The target was a zinc finger DksA/TraR C4-type domain-containing protein from Gammaproteobacteria.

Target sequence: MGVPDFDPRAALDALAAEYSQRAEAIRRDLGQIHSPDFAEQAQQRQNDDVLRALLAEAEAGMRQVGLARLRLADGTYGECARCGEPIESRRLRALPAAEHCLRCADLQH

Starting sequence of the 65-residue minibinder: SSARAEYYEKQFKEALKLIRRIRKRMRSSGKPDSEDVEIAFEFLEMLEREAGPAGKKIIKAVRAS

Co-folded model of the target and the binder:
């Protein structure tokens, strides 16, 4: 095997930190006091809608990482949650929190 | 929103299944891995925070069993 060793716990920890930092930054931006300028307030509300969507995405990523961490603790990390077959190594390296093998992921989408 | 609700419920069910198995293993071994316990508790708290009152009831029922 000519690639570096993959450490799922370390990869999941890094991913969780990334999502957590992203979510914290977004929450700070959403907590900012809006300008008293009416035109600026309208733009800030539109920006807040985008920020809320991005926050929801970061929170979804945290959930996926959390489930993957549970599978690590359970001893079933890397098993497809739908069919039980091994998730492809290349997929796990690219998407450490993947729940499904490529075949089952296609069926879900 | 129905698709989102269904996805969220599926994540609950999967998480509860995994947590039950981890708890069973901890009880049979008599010495739980503290990191695994922390991971499980942190995830439960996240689910409770995001799932609202109905999800909190489900998680509480699993903890009591």
């Amino acid at each position: 095997m000519g690639v570096p060793d993959f450490d799922p716990r370390a990869a999941l920890d890094a991913l969780a930190a990334e999502y957590s930092q992203r979510a914290e930054a977004i929450r700070r931006d959403l907590g900012q006091i809006h300008s008293p300028d009416f035109a600026e307030q309208a733009q800030q509300r539109q920006n807040d809608d985008v920020l809320r969507a991005l926050l929801a995405e970061a929170e979804a990523g945290m959930r996926q990482v959390g489930l993957a961490r549970l599978r690590l603790a359970d001893g079933t990390y890397g098993e497809c949650a739908r069919c039980g077959e091994p998730i492809e190594s290349r997929r796990l390296r690219a998407l450490p929190a993947a729940e499904h093998c490529l075949r089952c992921a296609d069926l879900q989408h | 929103s129905s698709a989102r609700a269904e996805y969220y419920e599926k994540q609950f069910k999967e998480a509860l299944k995994l947590i039950r198995r981890i708890r069973k293993r901890m009880r049979s071994s008599g010495k739980p891995d503290s990191e695994d316990v922390e991971i499980a508790f942190e995830f439960l708290e996240m689910l409770e925070r995001e799932a609202g009152p109905a999800g909190k009831k489900i998680i509480k029922a699993v903890r009591a069993s």

All structures and binding effects described here were model predictions, and experiments might show otherwise.

The first candidate carried R21L, for which the computed result was much weaker binding to the target. In the parent sequence, Arg21 on the binder's first helix lay against target Asp74 and formed a salt bridge with it. Leucine is shorter and uncharged, leaving the carboxylate without this partner. The variant could not be placed reliably on the target, so the lost charge pair was a plausible cause, though no new contacts could be inspected. The mutation was dropped.

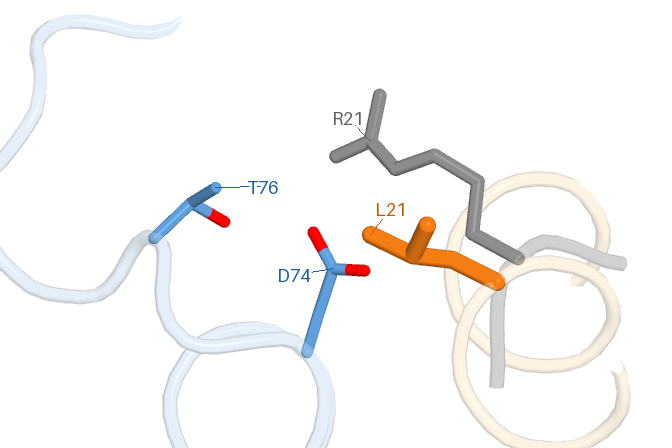
R21L laid onto the parent's pose near target Asp74 and Thr76, with the old side chain in gray, the new one in orange and target residues in blue. Only one of the repeated predictions is pictured each time, with dashes for its possible hydrogen bonds; the description keeps to bonds found in a majority of the models.

R21W, at the same binder position, likely made a far poorer binder than the parent sequence. Tryptophan offered a broad ring and an NH group able to donate a hydrogen bond, but no positive charge for target Asp74. Again no dependable bound arrangement emerged. Extra surface apparently could not stand in for the salt bridge, and Arg21 was retained.

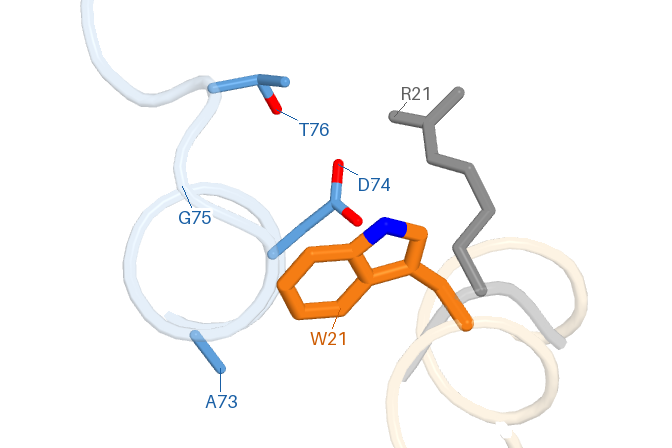
R21W superimposed on the parent's pose, beside target Ala73, Asp74, Gly75 and Thr76.

The next candidate introduced R21F and was predicted to be strongly destabilizing for binding. Phenylalanine put a wholly nonpolar ring where the binder's arginine had met target Asp74, and the position of this variant on the target was also uncertain. Leucine, tryptophan and phenylalanine differ in size and shape but all lack a charge, which suggested that the shared loss of the ion pair mattered most. The parent sequence stood.

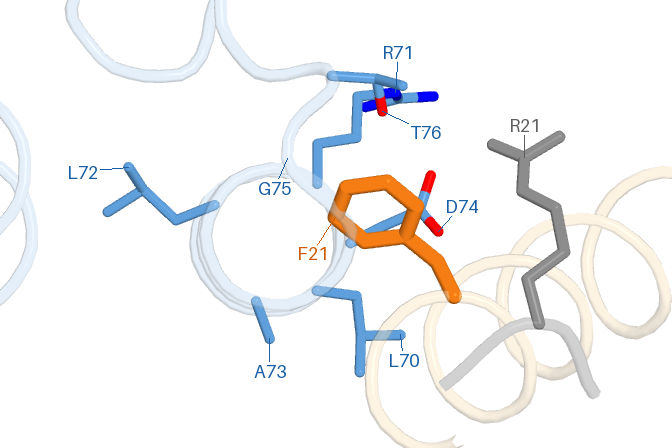
R21F overlaid on the parent's pose, with the target stretch from Leu70 to Thr76, including Asp74.

For the E50Q variant, predicted binding to the target improved. Glu50, on the binder's second helix, had formed a salt bridge with target Arg63 but also sat close to the like charge of target Glu59. Gln50 rested against both residues and hydrogen-bonded to Arg63. A neutral amide of the same length probably removed the repulsion while preserving a polar link to the arginine, a trade that seemed worth the salt bridge. This candidate became the parent sequence.

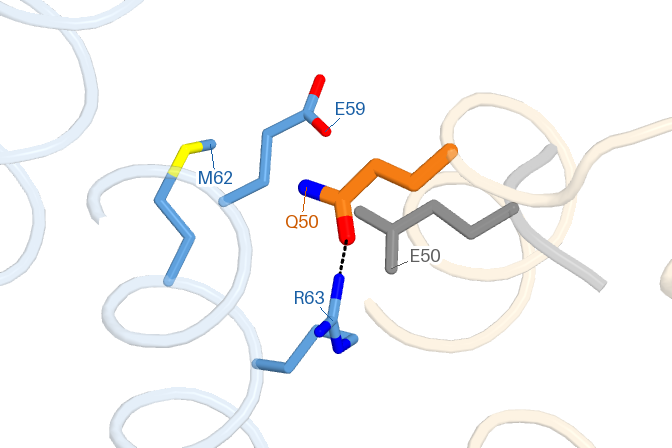
E50Q shown with target Glu59, Met62 and Arg63.

Y8F was likely beneficial for binding, relative to the new parent sequence. Tyr8, on the first helix, had both leaned against target Arg63 and hydrogen-bonded to it. Phe8 gave up the hydrogen bond along with the hydroxyl but kept the ring contact. Elsewhere, binder Tyr7 gained a hydrogen bond to target Gln64, and binder Gln11 and Ile19 came into contact with target Leu67 and Leu70, respectively. The hydroxyl thus seemed dispensable, and its removal may have let the helix settle more closely along the target. The mutation was carried forward alongside E50Q.

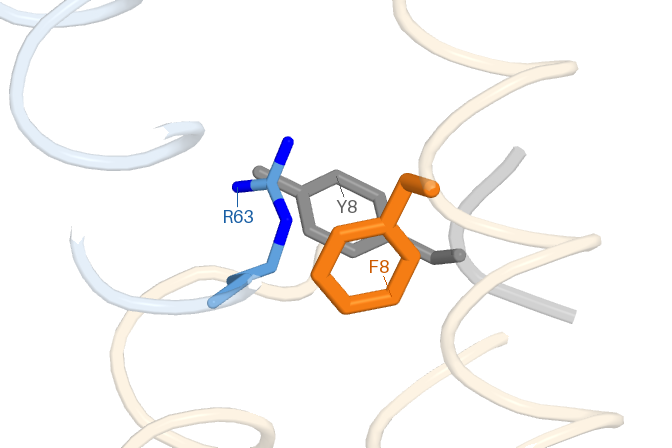
Y8F shown with target Arg63.

After Q50D, modelled binding was worse than that of the parent sequence. Binder Gln50 had touched target Glu59 and Arg63 and hydrogen-bonded to the latter, whereas Asp50 made no persistent contact with the target. Aspartate is one methylene shorter, and it returned a negative charge to the neighborhood of Glu59. Taken with the original glutamate, this suggested that the site suited a side chain both neutral and long enough to reach Arg63. Gln50 was kept.

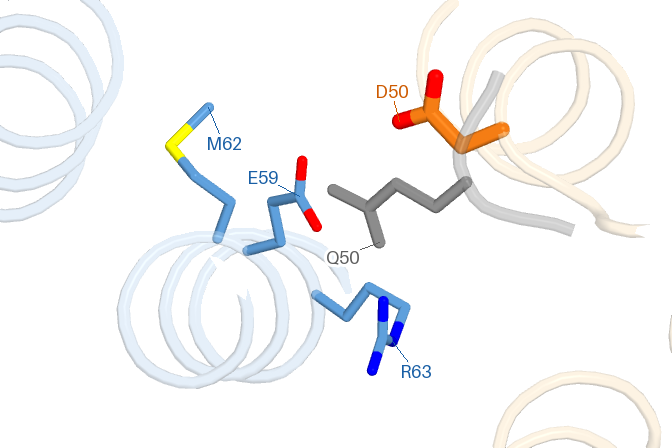
Q50D shown with target Glu59, Met62 and Arg63.

The computation for I22V gave much weaker binding to the target. Ile22, on the first helix, had sat against target Ala73 and Asp74, and the smaller valine still reached both. The surrounding interface shifted, however. Binder Leu18 lost touch with target Arg71, and binder Gln50 no longer rested on target Arg63, while binder Asp36 gained a salt bridge to target Arg9 and binder Ala40 met target Leu70. Removing a single carbon may have altered how the helices were seated, but the contacts did not readily explain so large an effect. The candidate was set aside.

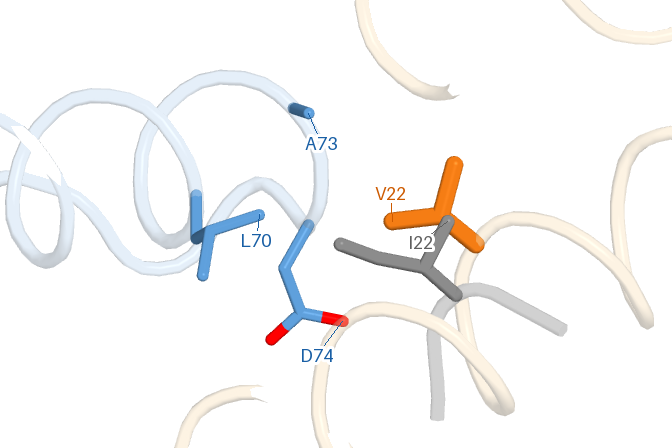
I22V shown with target Leu70, Ala73 and Asp74.

With D36Y, the binder was likely on par with the parent sequence. Asp36, on the second helix, had touched target Ala73, and Tyr36 did the same without finding another partner. An alanine methyl group offers no charge to pair with and little surface to cover, which may be why exchanging a small acid for a large aromatic residue made little difference. The mutation was not adopted.

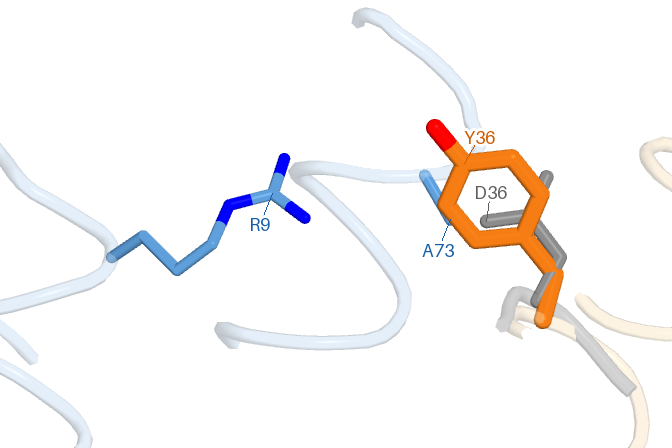
D36Y shown with target Arg9 and Ala73.

The candidate bearing L18F was predicted to be destabilizing for binding. Leu18, on the first helix, had fitted against target Leu70, Arg71 and Asp74. Phe18 kept Leu70 and Asp74 but met Ala73 in place of Arg71. The salt bridge from binder Glu14 to target Arg71 also disappeared, as did the hydrogen bond from binder Tyr7 to target Gln64 and the contact of binder Ile19 with target Leu70. The larger, flat ring probably disturbed the fit along much of the helix, and the parent sequence was unchanged.

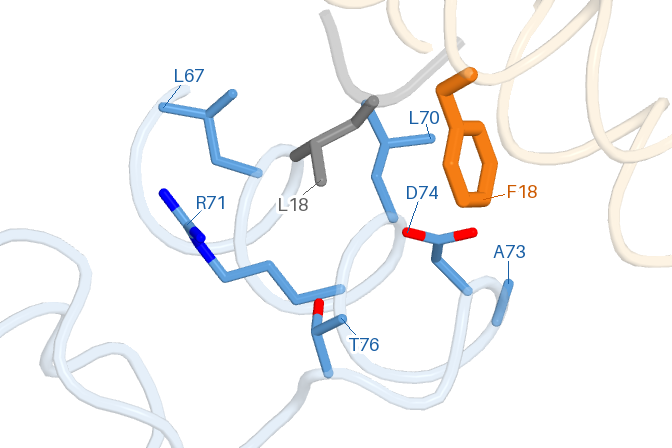
L18F among target Leu67, Leu70, Arg71, Ala73, Asp74 and Thr76.

For the D36V variant, binding to the target was expected to remain about the same. Valine preserved the contact that binder Asp36 had made with target Ala73, although nearby binder Ile39 lost its contact with target Arg69. Acidic, aromatic and small branched residues had now performed similarly at position 36, suggesting that the interface asked little of this side chain. Aspartate stayed in place.

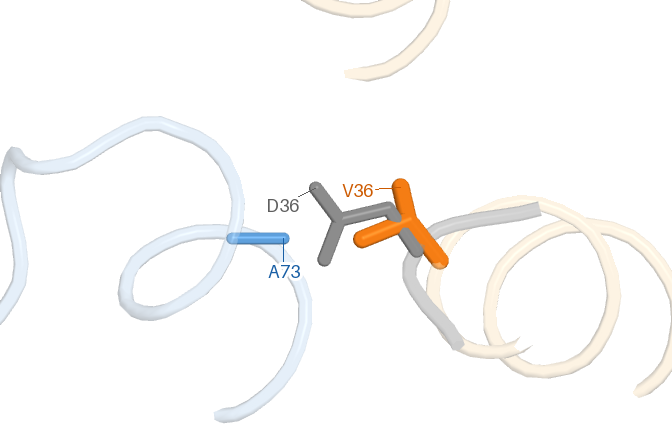
D36V shown with target Ala73.

Relative to the parent sequence, L47A was likely highly detrimental to binding. Leu47, on the second helix, had lain against target Arg63, whose long side chain offers a hydrocarbon stretch as well as a charged tip. Alanine removed most of the binder's nonpolar surface at this spot, and the prediction settled on no trustworthy complex. The leucine may have supported Arg63, the packing between the binder's own helices, or both. The mutation was discarded.

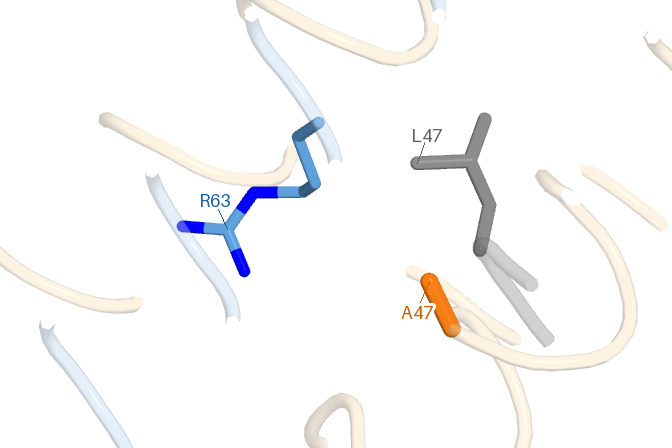
L47A placed on the parent's pose, next to target Arg63.

Predicted binding after L18Q was far worse than that of the parent sequence. Glutamine put a polar amide where binder Leu18 had covered target Leu70 and adjoined Arg71 and Asp74. How this variant would sit on the target remained unresolved. An amide is costly to bury without hydrogen-bond partners, so a reasonable inference was that the site needed a nonpolar residue, with the phenylalanine result indicating that shape mattered too. Leu18 was retained.

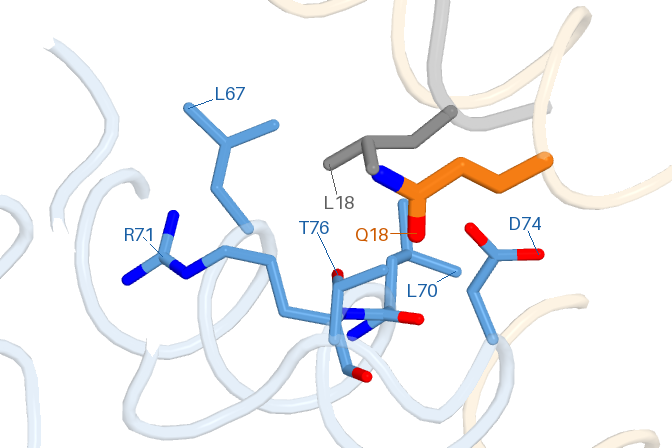
L18Q shown with target Leu67, Leu70, Arg71, Asp74 and Thr76.

Weaker binding to the target was computed for L47W. Tryptophan maintained the contact of binder Leu47 with target Arg63, but binder Phe43, one helical turn away, no longer reached that arginine. The bulky indole may have crowded its neighbors without adding a useful contact. Since alanine had fared poorly as well, position 47 appeared best served by a medium-sized hydrophobic residue, and the leucine remained.

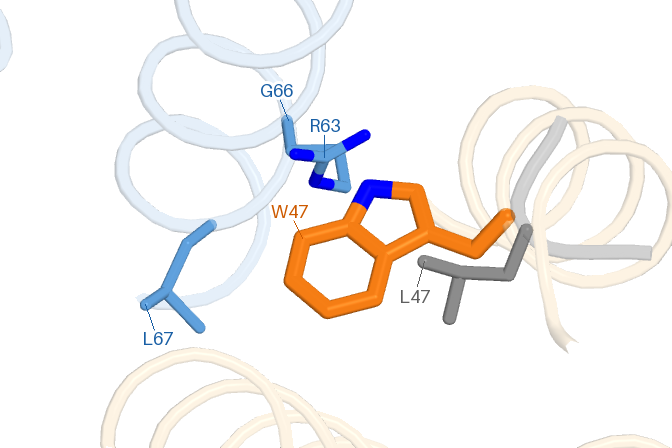
L47W shown with target Arg63, Gly66 and Leu67.

R25M likely yielded a poorer binder than the parent sequence. In the parent, Arg25 on the first helix donated a hydrogen bond to the backbone of target Ala73. Met25 instead rested against target Asp74, and binder Ile22 gained a contact with target Leu70. Methionine has much of arginine's reach but neither its donors nor its charge, and the new nonpolar contacts apparently did not make up for the polar one. The mutation was not carried forward.

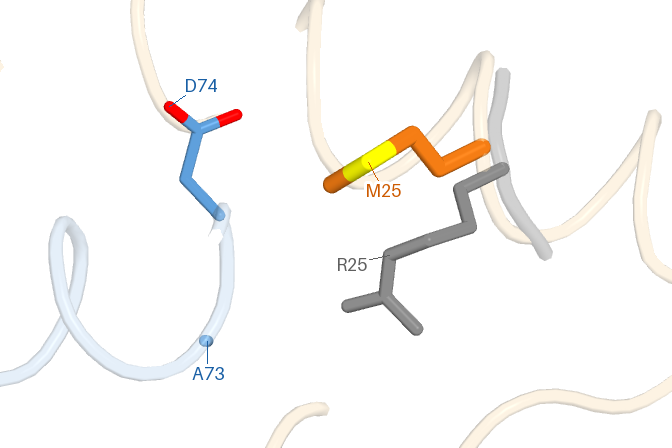
R25M shown with target Ala73 and Asp74.

Another candidate introduced L18M, which the model judged destabilizing for binding. Methionine touched target Leu70, Arg71 and Asp74 just as binder Leu18 had, and the only contact lost was between binder Glu14 and target Leu67. These changes explained little, although a flexible, unbranched chain may have filled the space less snugly. Leucine had now outperformed an aromatic, a polar and a linear nonpolar replacement in the predictions, and it was kept.

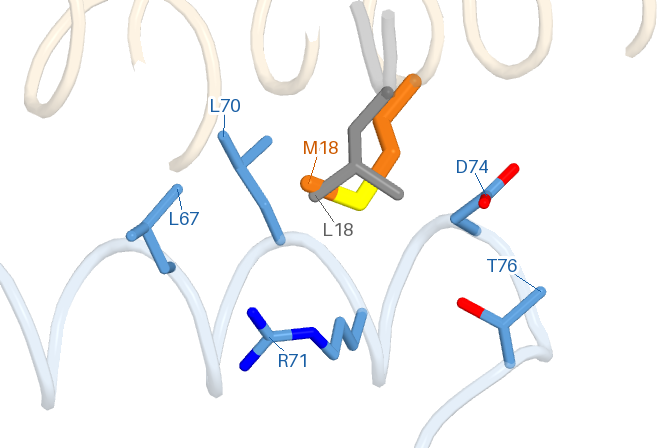
L18M among target Leu67, Leu70, Arg71, Asp74 and Thr76.

For the Y7R variant, modelled binding to the target improved. Tyr7, near the start of the first helix, had hydrogen-bonded to target Gln64. Arg7 instead formed a salt bridge with target Glu57 and lay against target Ala60, while binder Gln11 gained a hydrogen bond to the Ala60 backbone. The long cationic side chain probably helped by engaging an acid that tyrosine had left unused and by securing this end of the helix. The candidate became the parent sequence, now carrying Y7R, Y8F and E50Q.

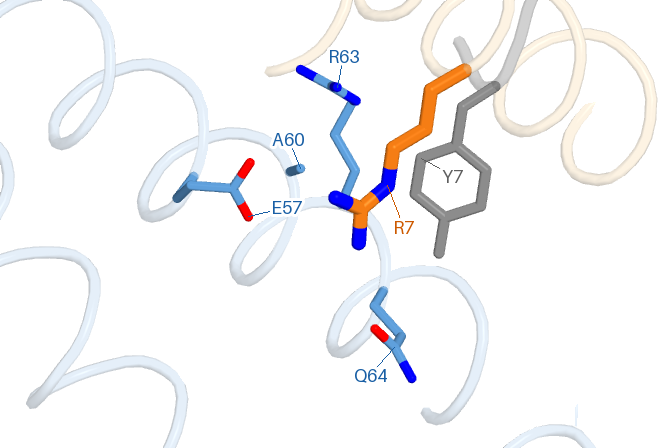
Y7R shown with target Glu57, Ala60, Arg63 and Gln64.

A15G was likely beneficial for binding, compared with that parent sequence. Ala15, on the first helix, had only grazed target Leu67 and Leu70, and the same was true of Gly15. No contact was gained, and binder Phe43 lost its contact with target Arg63. Glycine usually destabilizes a helix, though removing the methyl group might have eased the approach to the target leucines. The contacts did not account for the result. The mutation was retained.

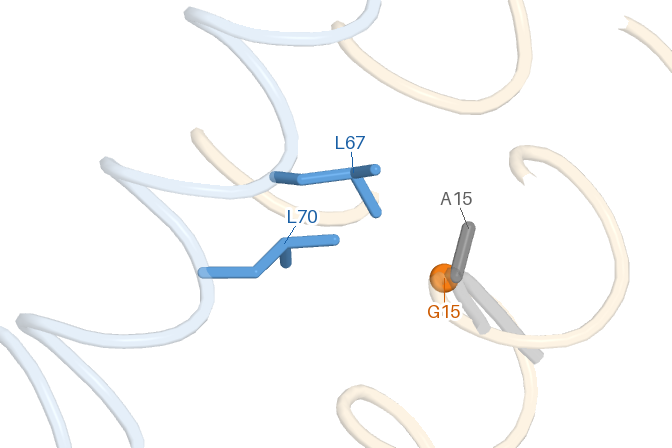
A15G shown with target Leu67 and Leu70.

The best design overall combined Y7R, Y8F, A15G and E50Q. It was predicted to bind far better than the starting design, and its interface was modelled with confidence.

Final sequence: SSARAERFEKQFKEGLKLIRRIRKRMRSSGKPDSEDVEIAFEFLEMLERQAGPAGKKIIKAVRAS

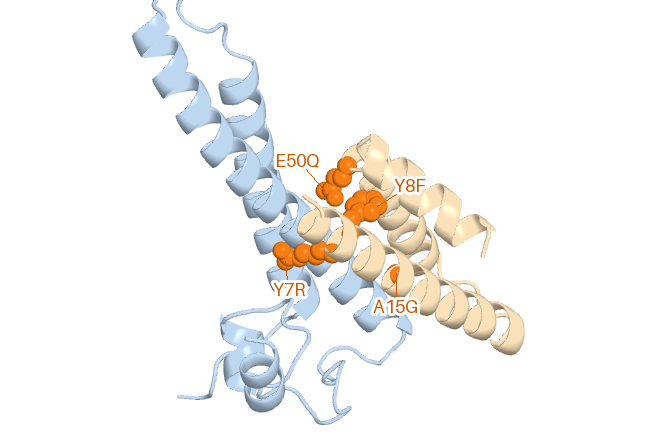
The whole final complex, with the target in pale blue, the binder in pale orange and the side chains that differ from the start as orange spheres.

Taken together, the predictions favored a binder that covered the target's helical face from Ala53 to Asp74 with a closely fitted nonpolar center and positive charges toward either end. Binder Leu18, Ile19, Ile22, Ile39 and Phe43 gathered around target Leu70, with Phe43 also reaching Gly66 and Leu67. Leucine at position 18 and isoleucine at 22 were preferred over every replacement tried, and glycine was preferred to alanine at 15 for reasons that remained unclear. Target Arg63 was surrounded by binder Phe8, Gln11, Met46, Leu47 and Gln50. Here the predictions favored a ring without a hydroxyl at 8, a medium-sized hydrophobic residue at 47 and a long neutral amide at 50.

At the ends, the predictions favored arginine at binder position 7, facing target Glu57, and at 21 and 25, both of which paired with target Asp74 in the final model. Binder Glu14 added a salt bridge to target Arg71, although it was never varied, while position 36 tolerated quite different side chains. The changes the predictions disfavored were hydrophobic replacements for Arg21 or Arg25, an acid at position 50 near target Glu59, a polar residue at 18, shrinking Ile22 or Leu47, and large aromatic residues at 18 or 47.